# Side-chain substitutions in a minibinder against a Helotiales protein-tyrosine-phosphatase

The target was a protein-tyrosine-phosphatase from Helotiales.

Target sequence: MSTEPISVLFVCLGNICRSTMAEGIFRSMVSQGPYASLISNVDSCGTFIPVSINDFKNFEYIFAMDSNNLEDLLSLKQRTEGKAKVMLFGEYAGGSSPEEVDDPYYGGNDGFKAAYEQCTRFSKNFLKSTFPDVEK

Starting binder sequence: MIEGFSKEEIAELVRKLRRVFRSAESFDDMVSKLKSVLEDNGIDVDEIIAEYFPDIEDENNAIFDVVQLFYDLAKEYGIRLNQ

A model of the two together, with the target as the first chain:
């Protein structure tokens, strides 16, 4: 059982606001709740601010915002021995199937509000799932 | 409008914008603070939306596209978003 806090990186392609938004929501939820000592680092990057090989070593979780992000990240991971769990953030959607945080440019008039609400729900579910013994 | 910023000014602006994402308490709070940071730094948000994103009907969503313009410029200057 690891005694060290975990670290989380959010990654998106194109509009980097998705991953930056996810980072902010997750960081705020961690700091306002009982998880502060369990999360050591929260960060975000995008394709134009590239994920480095070291990120796969330095982060326990690397969350992709959508399936295109995930495919690119899995391809890069094949080139490293890093420990990071690379997966879709929306695996923590809480429903019968994972969700994607779609690029809001194509998501219509309230796409960023929807993305904010998705990231809030995924963050809550992730923390509960990962630290089930922590009272919330 | 965007052309009047030095590399150092863009770096500071992007760091301020990122700080908003990290500190916002709700979606509405995030939108309000992003707009305030941009305008406090001499950016006419409504003018940029009208010029660059005229097809976007929801100004609250358009603010994120304005923020993205500055992130793209920071990337072109080689500015790192963390540290």
């Amino acid at each position: 059982m690891s005694t060290e806090p975990i670290s989380v990186l959010f990654v998106c392609l194109g509009n980097i606001c998705r991953s930056t938004m996810a980072e902010g929501i997750f960081r705020s939820m961690v700091s306002q709740g009982p998880y502060a000592s369990l999360i050591s680092n929260v960060d975000s990057c995008g394709t134009f601010i590239p994920v480095s090989i070291n990120d796969f070593k330095n982060f326990e979780y690397i969350f992709a915002m959508d399936s295109n992000n995930l495919e690119d990240l899995l391809s890069l991971k094949q080139r490293t021995e890093g420990k990071a769990k690379v997966m879709l953030f929306g695996e923590y959607a809480g429903g019968s199937s994972p969700e994607e945080v779609d690029d809001p440019y194509y998501g219509g008039n309230d796409g960023f509000k929807a993305a904010y609400e998705q990231c809030t729900r995924f963050s809550k579910n992730f923390l509960k799932s990962t630290f089930p013994d922590v009272e919330k | 409008m965007i052309e009047g910023f030095s590399k150092e000014e863009i770096a500071e602006l992007v760091r301020k914008l990122r700080r908003v994402f990290r500190s916002a308490e709700s979606f509405d709070d995030m939108v309000s603070k992003l707009k305030s940071v941009l305008e406090d730094n001499g950016i006419d948000v409504d003018e940029i939306i009208a010029e660059y994103f005229p097809d976007i009907e929801d100004e609250n969503n358009a603010i994120f596209d304005v923020v993205q313009l500055f992130y793209d410029l920071a990337k072109e200057y080689g500015i790192r978003l963390n540290q």

All structures and binding effects were evaluated in silico with a model, and none was measured.

## F27I+F64I

F27I+F64I was predicted to be severely damaging, and the starting design remained the incumbent (the best design so far). Binder F27, in helix 2, had packed against target F112, K113 and Y116, and binder F64, in helix 4, against target C17, M21 and F112. The mutant could not be placed reliably. Smaller, β-branched isoleucines may have covered this largely hydrophobic surface poorly.

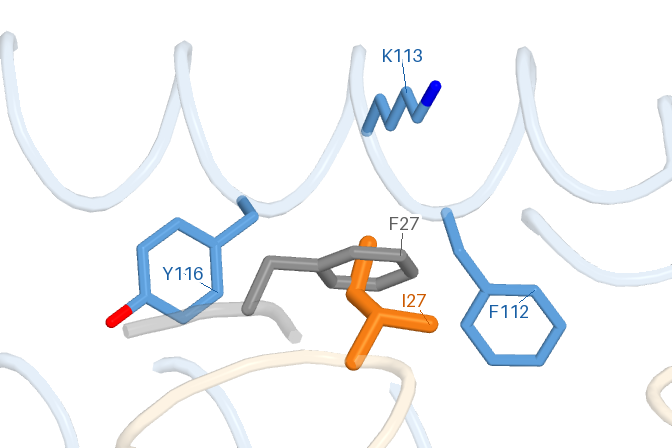
F27I beside target F112, K113 and Y116, with the old side chain gray, the new one orange and target residues blue. In every panel, a dashed line is a polar contact in that particular model; the text counts only contacts that most of the models share.

## F27M+N61L

Predicted binding diminished with F27M+N61L, which was discarded. Binder M27 retained the phenylalanine's partners and added a backbone hydrogen bond to target Y116. In binder helix 4, N61 had hydrogen-bonded to the backbone of target N109 and F112, whereas L61 only packed against target N109 and K113. Leucine's side chain cannot form hydrogen bonds, a plausible cost, although the two substitutions were not separated.

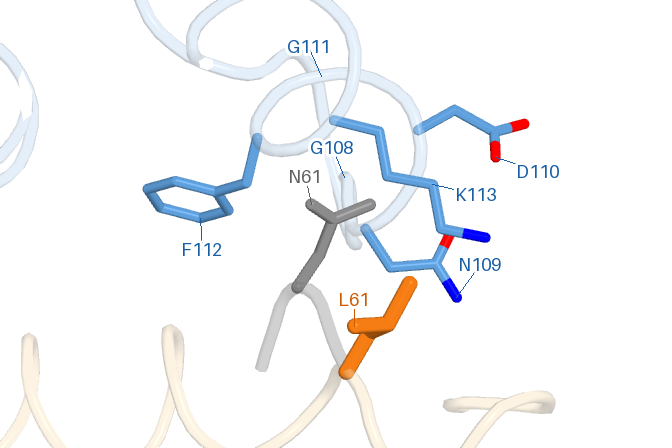
N61L beside target residues G108 to K113.

## R18Q+F27L+L81F

R18Q+F27L+L81F was predicted to diminish binding sharply and was rejected. Binder R18, in helix 1, had formed salt bridges with target E23 and D43, while the binder's loop residue L81 only grazed target I16 and I49. No dependable binding geometry emerged. The mutant lacked both the charge at 18 and the ring at 27, and either could have mattered.

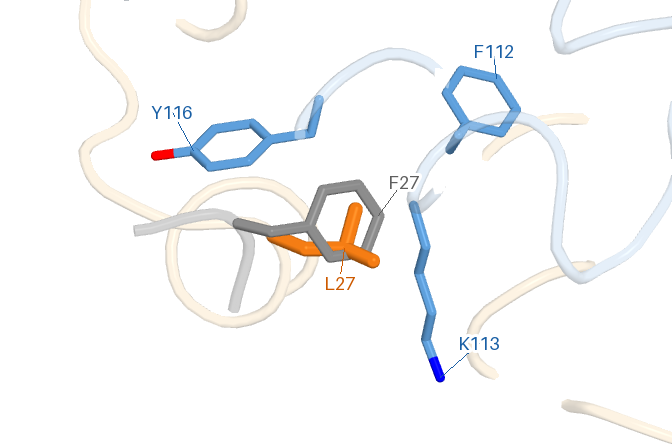
F27L beside target F112, K113 and Y116.

## R18Q+F21I

R18Q+F21I was predicted to be tolerated, leaving the incumbent in place. Binder Q18 gave up both salt bridges and merely brushed target T20. Also in helix 1, binder I21 kept the phenylalanine's packing on target T20 and M21 but lost C17, which binder Y71 picked up. The salt bridges therefore seemed dispensable here, making R18Q a less likely cause of the preceding loss.

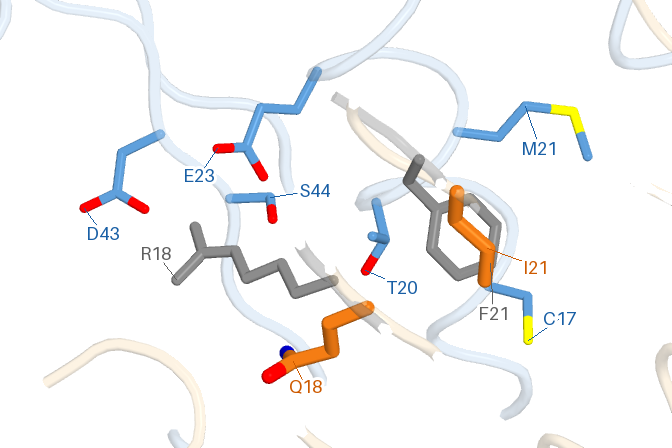
F21I and R18Q near target C17, T20, M21, E23, D43 and S44.

## F27G+K75V

For F27G+K75V, the prediction was a large loss of binding, and the incumbent stood. Glycine removed the binder side chain that had lain against target F112, K113 and Y116, and valine shortened the helix 4 residue that had reached target F48. The mutant's placement was uncertain, but glycine could have both emptied a hydrophobic contact and loosened helix 2.

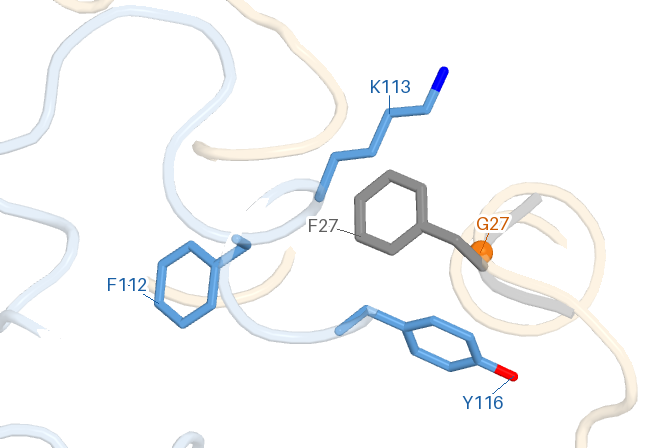
F27G, laid onto the earlier design's pose, beside target F112, K113 and Y116.

## F27M+F64R+Q68E

F27M+F64R+Q68E was predicted to be damaging and was not retained. Binder Q68, in helix 4, had packed on target N15 and hydrogen-bonded to the backbone of target I16. With no trustworthy model of the new complex, the cause remained open. Arginine may have been ill suited to the nonpolar surroundings of binder position 64, and glutamate lacks glutamine's hydrogen-bond donor.

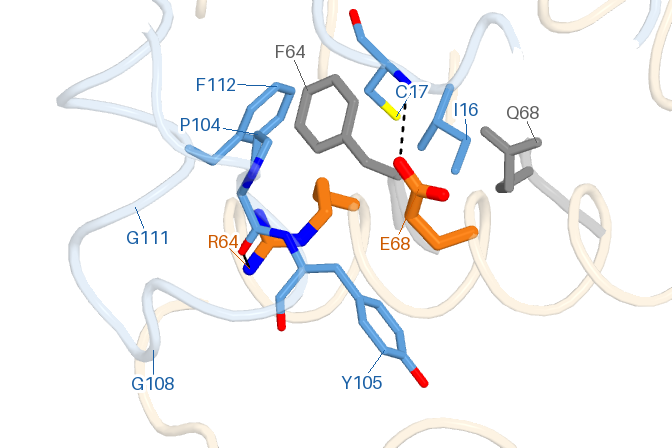
F64R and Q68E near target I16, C17, P104, Y105 and F112.

## R18S+N61Y

R18S+N61Y was also predicted to diminish binding and was set aside. Binder S18 made no persistent contact. Binder Y61 packed on target N109, D110 and F112 without the asparagine's hydrogen bonds, and three other helix 4 residues lost contacts with target N15, C17 and M21. Since the salt bridges at 18 had appeared dispensable, the bulky tyrosine was the likelier cause.

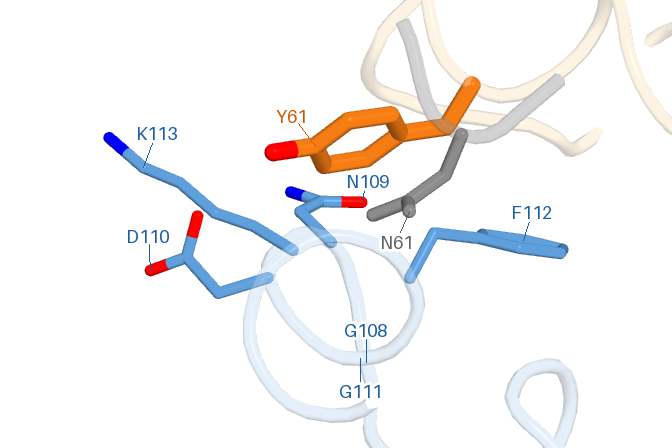
N61Y beside target residues G108 to K113.

## F21W+E25R

The model predicted F21W+E25R to be damaging, so the incumbent was unchanged. Binder W21 kept the contacts with target C17, T20 and M21, and loop position 25 stayed peripheral, with arginine skimming target Q32 and Y116. Elsewhere, binder N61 lost its hold on target F112, and binder V67 left target C17. The larger indole may have nudged the neighboring helix out of place.

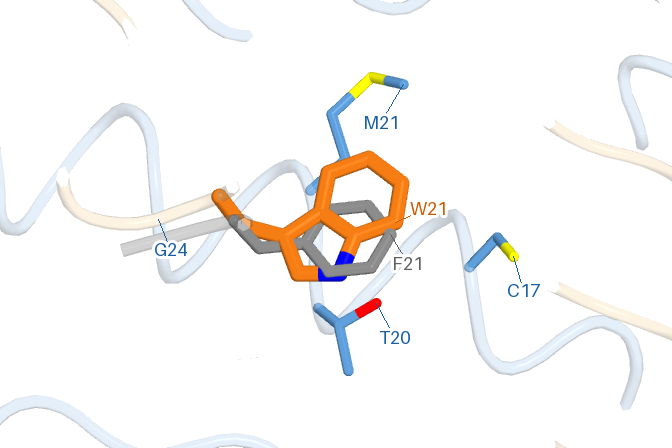
F21W beside target C17, T20, M21 and G24.

## F21M+E57Y

F21M+E57Y was predicted to leave binding essentially unchanged and was not adopted. Binder M21 reproduced the phenylalanine's packing on target C17, T20 and M21, suggesting that this site did not require a ring. In a binder loop, Y57 packed on target N109 and formed a backbone hydrogen bond with it, where E57 had made no lasting contact. These additions brought no net predicted benefit.

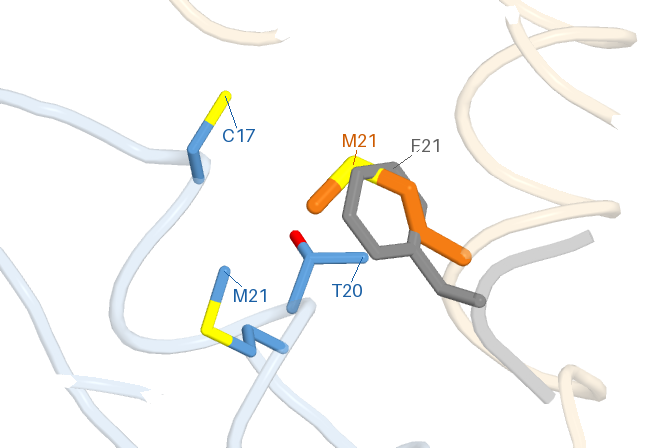
F21M beside target C17, T20 and M21.

## E57K+L81F

E57K+L81F was predicted to be tolerated but did not displace the incumbent. Binder position 57 stayed clear of the target after the charge reversal. Binder F81 packed against target F48 and I49, where leucine had made only glancing contact with I16 and I49. This hydrophobic loop appeared to accommodate a ring without rewarding it, which left F27L as the main suspect in R18Q+F27L+L81F.

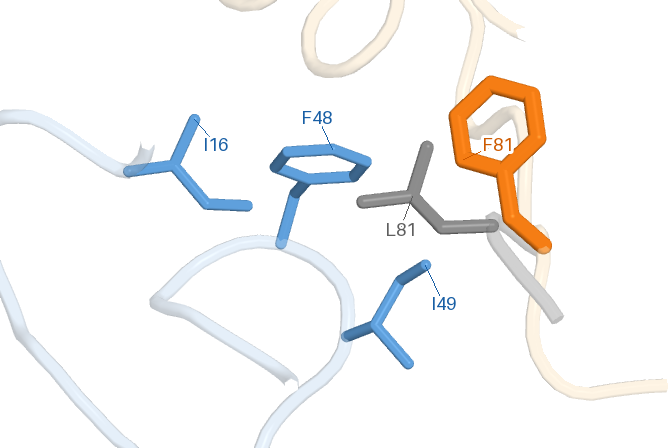
L81F beside target I16, F48 and I49.

## D65H+Q68H

D65H+Q68H was predicted to boost binding and became the incumbent. In binder helix 4, D65 had scarcely reached target N15 and Y105, whereas H65 packed on target Y105 and F112 and hydrogen-bonded to the Y105 backbone. Binder H68 traded the glutamine's N15 contact and I16 hydrogen bond for packing on target I16 and Y105. Imidazoles offer flat faces and polar atoms, which probably suited this aromatic patch and its exposed backbone. The predicted gain belonged to the pair and came despite the loss of the salt bridge from binder R18 to target E23.

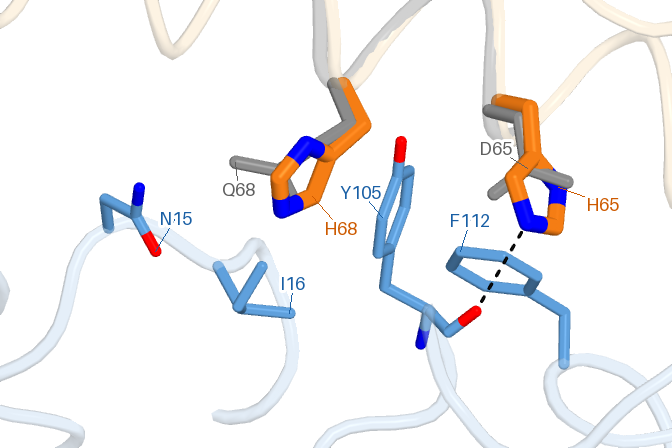
Q68H and D65H near target N15, I16, Y105 and F112, with the old binder laid onto the new pose.

## S26T+A74R+L81V

S26T+A74R+L81V was predicted to diminish binding relative to the new incumbent and was dropped. Binder loop position 26 remained marginal to target Y116. In helix 4, binder A74 had packed on target F48, but R74 found no stable partner. Binder V81 only brushed target N15, losing the leucine's packing on target F48 and I49 and its backbone hydrogen bond to F48. Binder V14 and Y71 also left F48, so release of this ring was a likely explanation.

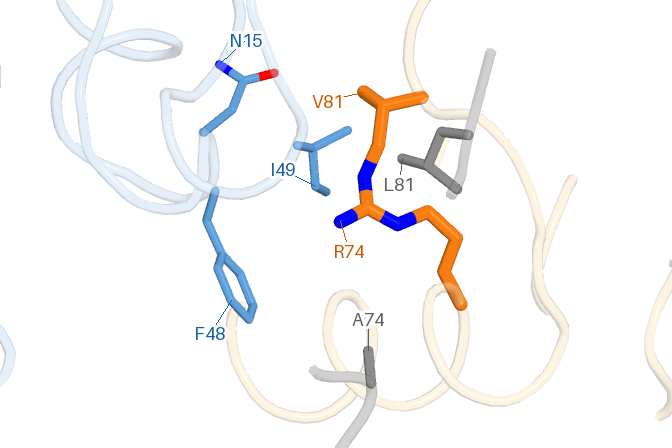
L81V and A74R near target N15, F48 and I49.

## F21M+Y71F

F21M+Y71F was predicted to be advantageous and was carried forward. Binder M21 again preserved the contacts with target C17, T20 and M21. In helix 4, binder F71 kept the tyrosine's packing on target F48 and added C17, perhaps because a ring without a hydroxyl fitted this nonpolar site better. The earlier neutral mutant containing F21M pointed toward Y71F, but its background differed and neither substitution was isolated.

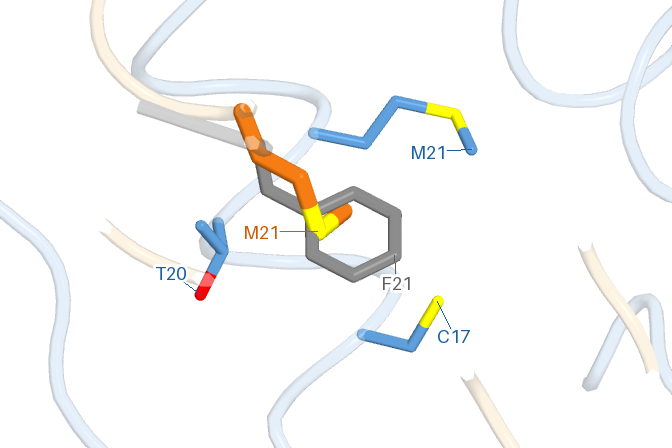
F21M beside target C17, T20 and M21.

## R22D+H65I

R22D+H65I was predicted to be highly damaging and was rejected. Binder R22, in helix 1, had formed salt bridges with target E23 and D43 despite lying near target R27. Binder D22 paired with R27 instead, the binder shifted, and its M21 lost target C17. Binder I65 retained the histidine's packing on target Y105 and F112. The charge reversal was thus the more plausible cause, with one new salt bridge apparently unable to replace the acidic partners.

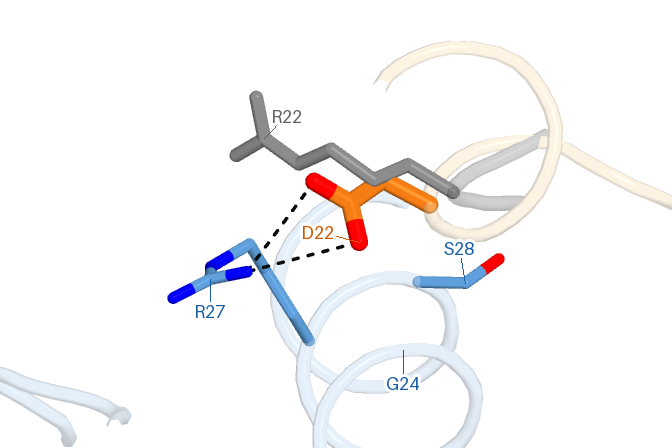
R22D near target G24, R27 and S28, with the old binder laid onto the new pose.

## G4D+F64M+K75E

Binding was predicted to improve with G4D+F64M+K75E, which became the incumbent. Binder loop position 4 stayed away from the target. Binder M64 kept only target F112 of the phenylalanine's three partners, and binder E75 packed on target T47 where lysine had met F48. Meanwhile, binder R18, M30 and H68 gained contacts with target I16, M21 and N15, respectively. Flexible methionine may have let its neighbors settle, but the substituted residues' own contacts did not explain the gain.

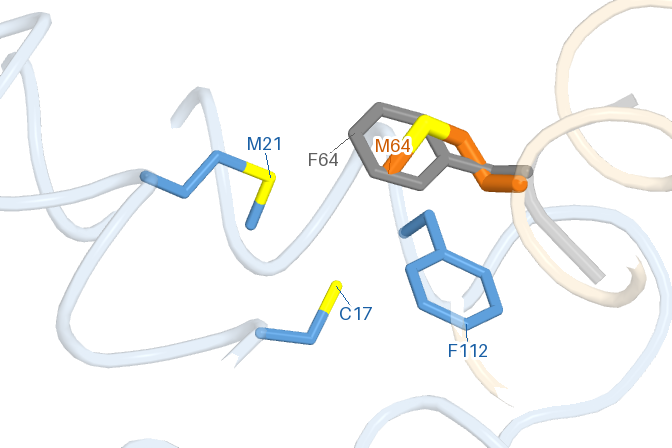
F64M beside target C17, M21 and F112.

## E25G+Q83N

E25G+Q83N was predicted to be neutral and was not kept. Binder E25 had lightly touched target S28, Q32 and Y116, and glycine still skirted S28 and Y116. At the binder's C-terminus, N83 packed on target I49, where glutamine had had no regular partner. Both positions seemed too peripheral to matter much.

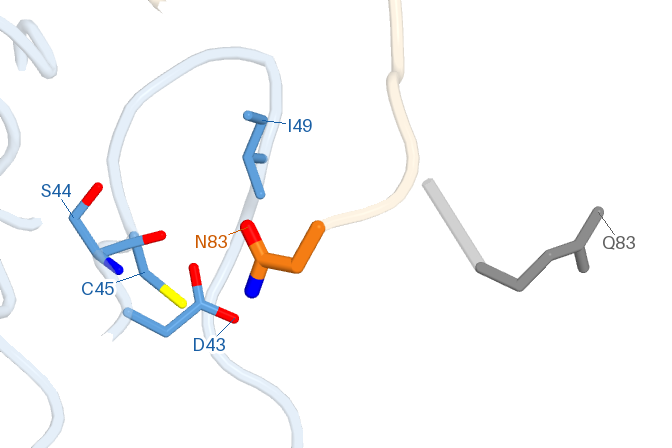
Q83N near target D43, S44, C45 and I49, with the old binder laid onto the new pose.

## R15Q+E25G+N61E

R15Q+E25G+N61E was predicted to be tolerated, and the incumbent was retained. Binder position 15, in helix 1, had no sustained contact before or after, and G25 again lay at the margin. Binder E61 preserved the asparagine's hydrogen bonds to the backbone of target G111, F112 and K113, losing that to N109. A carboxylate can accept hydrogen bonds from backbone amides at the start of a helix, which may explain why this mutant fared better than those with leucine or tyrosine here.

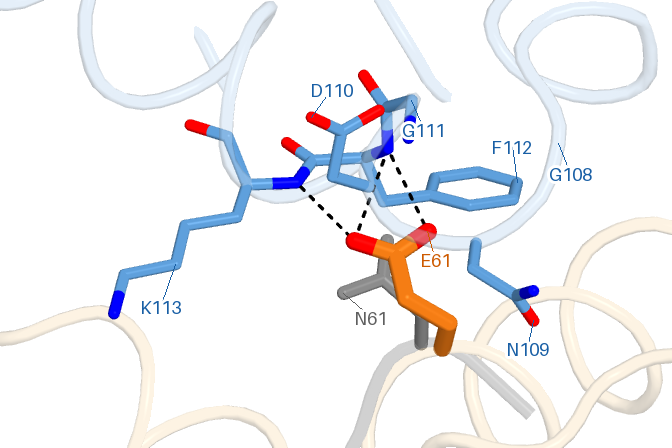
N61E beside target residues G108 to K113.

## The resulting design and the target's preferences

The best design carried G4D+F21M+F64M+D65H+Q68H+Y71F+K75E. It had a confidently modelled interface and was predicted to bind far better than the starting design.

Final binder sequence: MIEDFSKEEIAELVRKLRRVMRSAESFDDMVSKLKSVLEDNGIDVDEIIAEYFPDIEDENNAIMHVVHLFFDLAEEYGIRLNQ

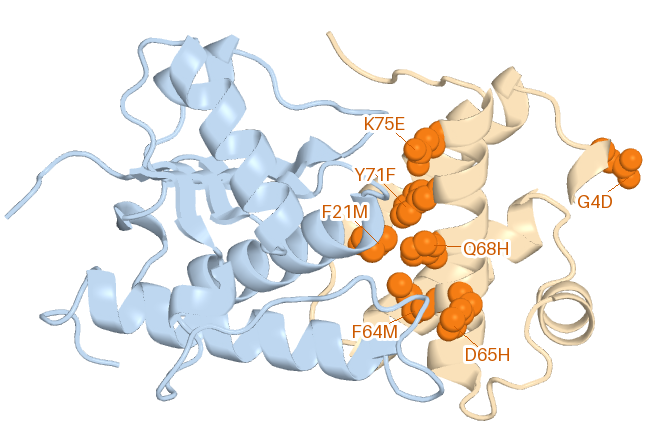
The whole final complex, with the target pale blue, the binder pale orange and side chains that differ from the start as orange spheres.

The predictions favored a hydrophobic center. Binder F27 lay against target F112, K113 and Y116, and every mutant replacing it fared worse, although always with other substitutions present. Binder position 21, on target C17, T20 and M21, accepted phenylalanine, methionine or isoleucine, while the tryptophan mutant was disfavored. Methionine at binder position 64 and histidines at 65 and 68 suited the surface around target Y105 and F112. Around target F48, the preferred binder residues were phenylalanine at 71, alanine at 74 and leucine or phenylalanine at 81.

Among polar contacts, the predictions favored a hydrogen-bond acceptor, asparagine or glutamate, at binder position 61, facing the backbone of target G111 to K113. They also favored arginine at binder position 22, opposite target E23 and D43, while the charge at 18 appeared less essential. On the evidence of these combined substitutions, the changes to avoid were removal of the ring at 27, an acid at 22, leucine or tyrosine at 61, and changes that released target F48.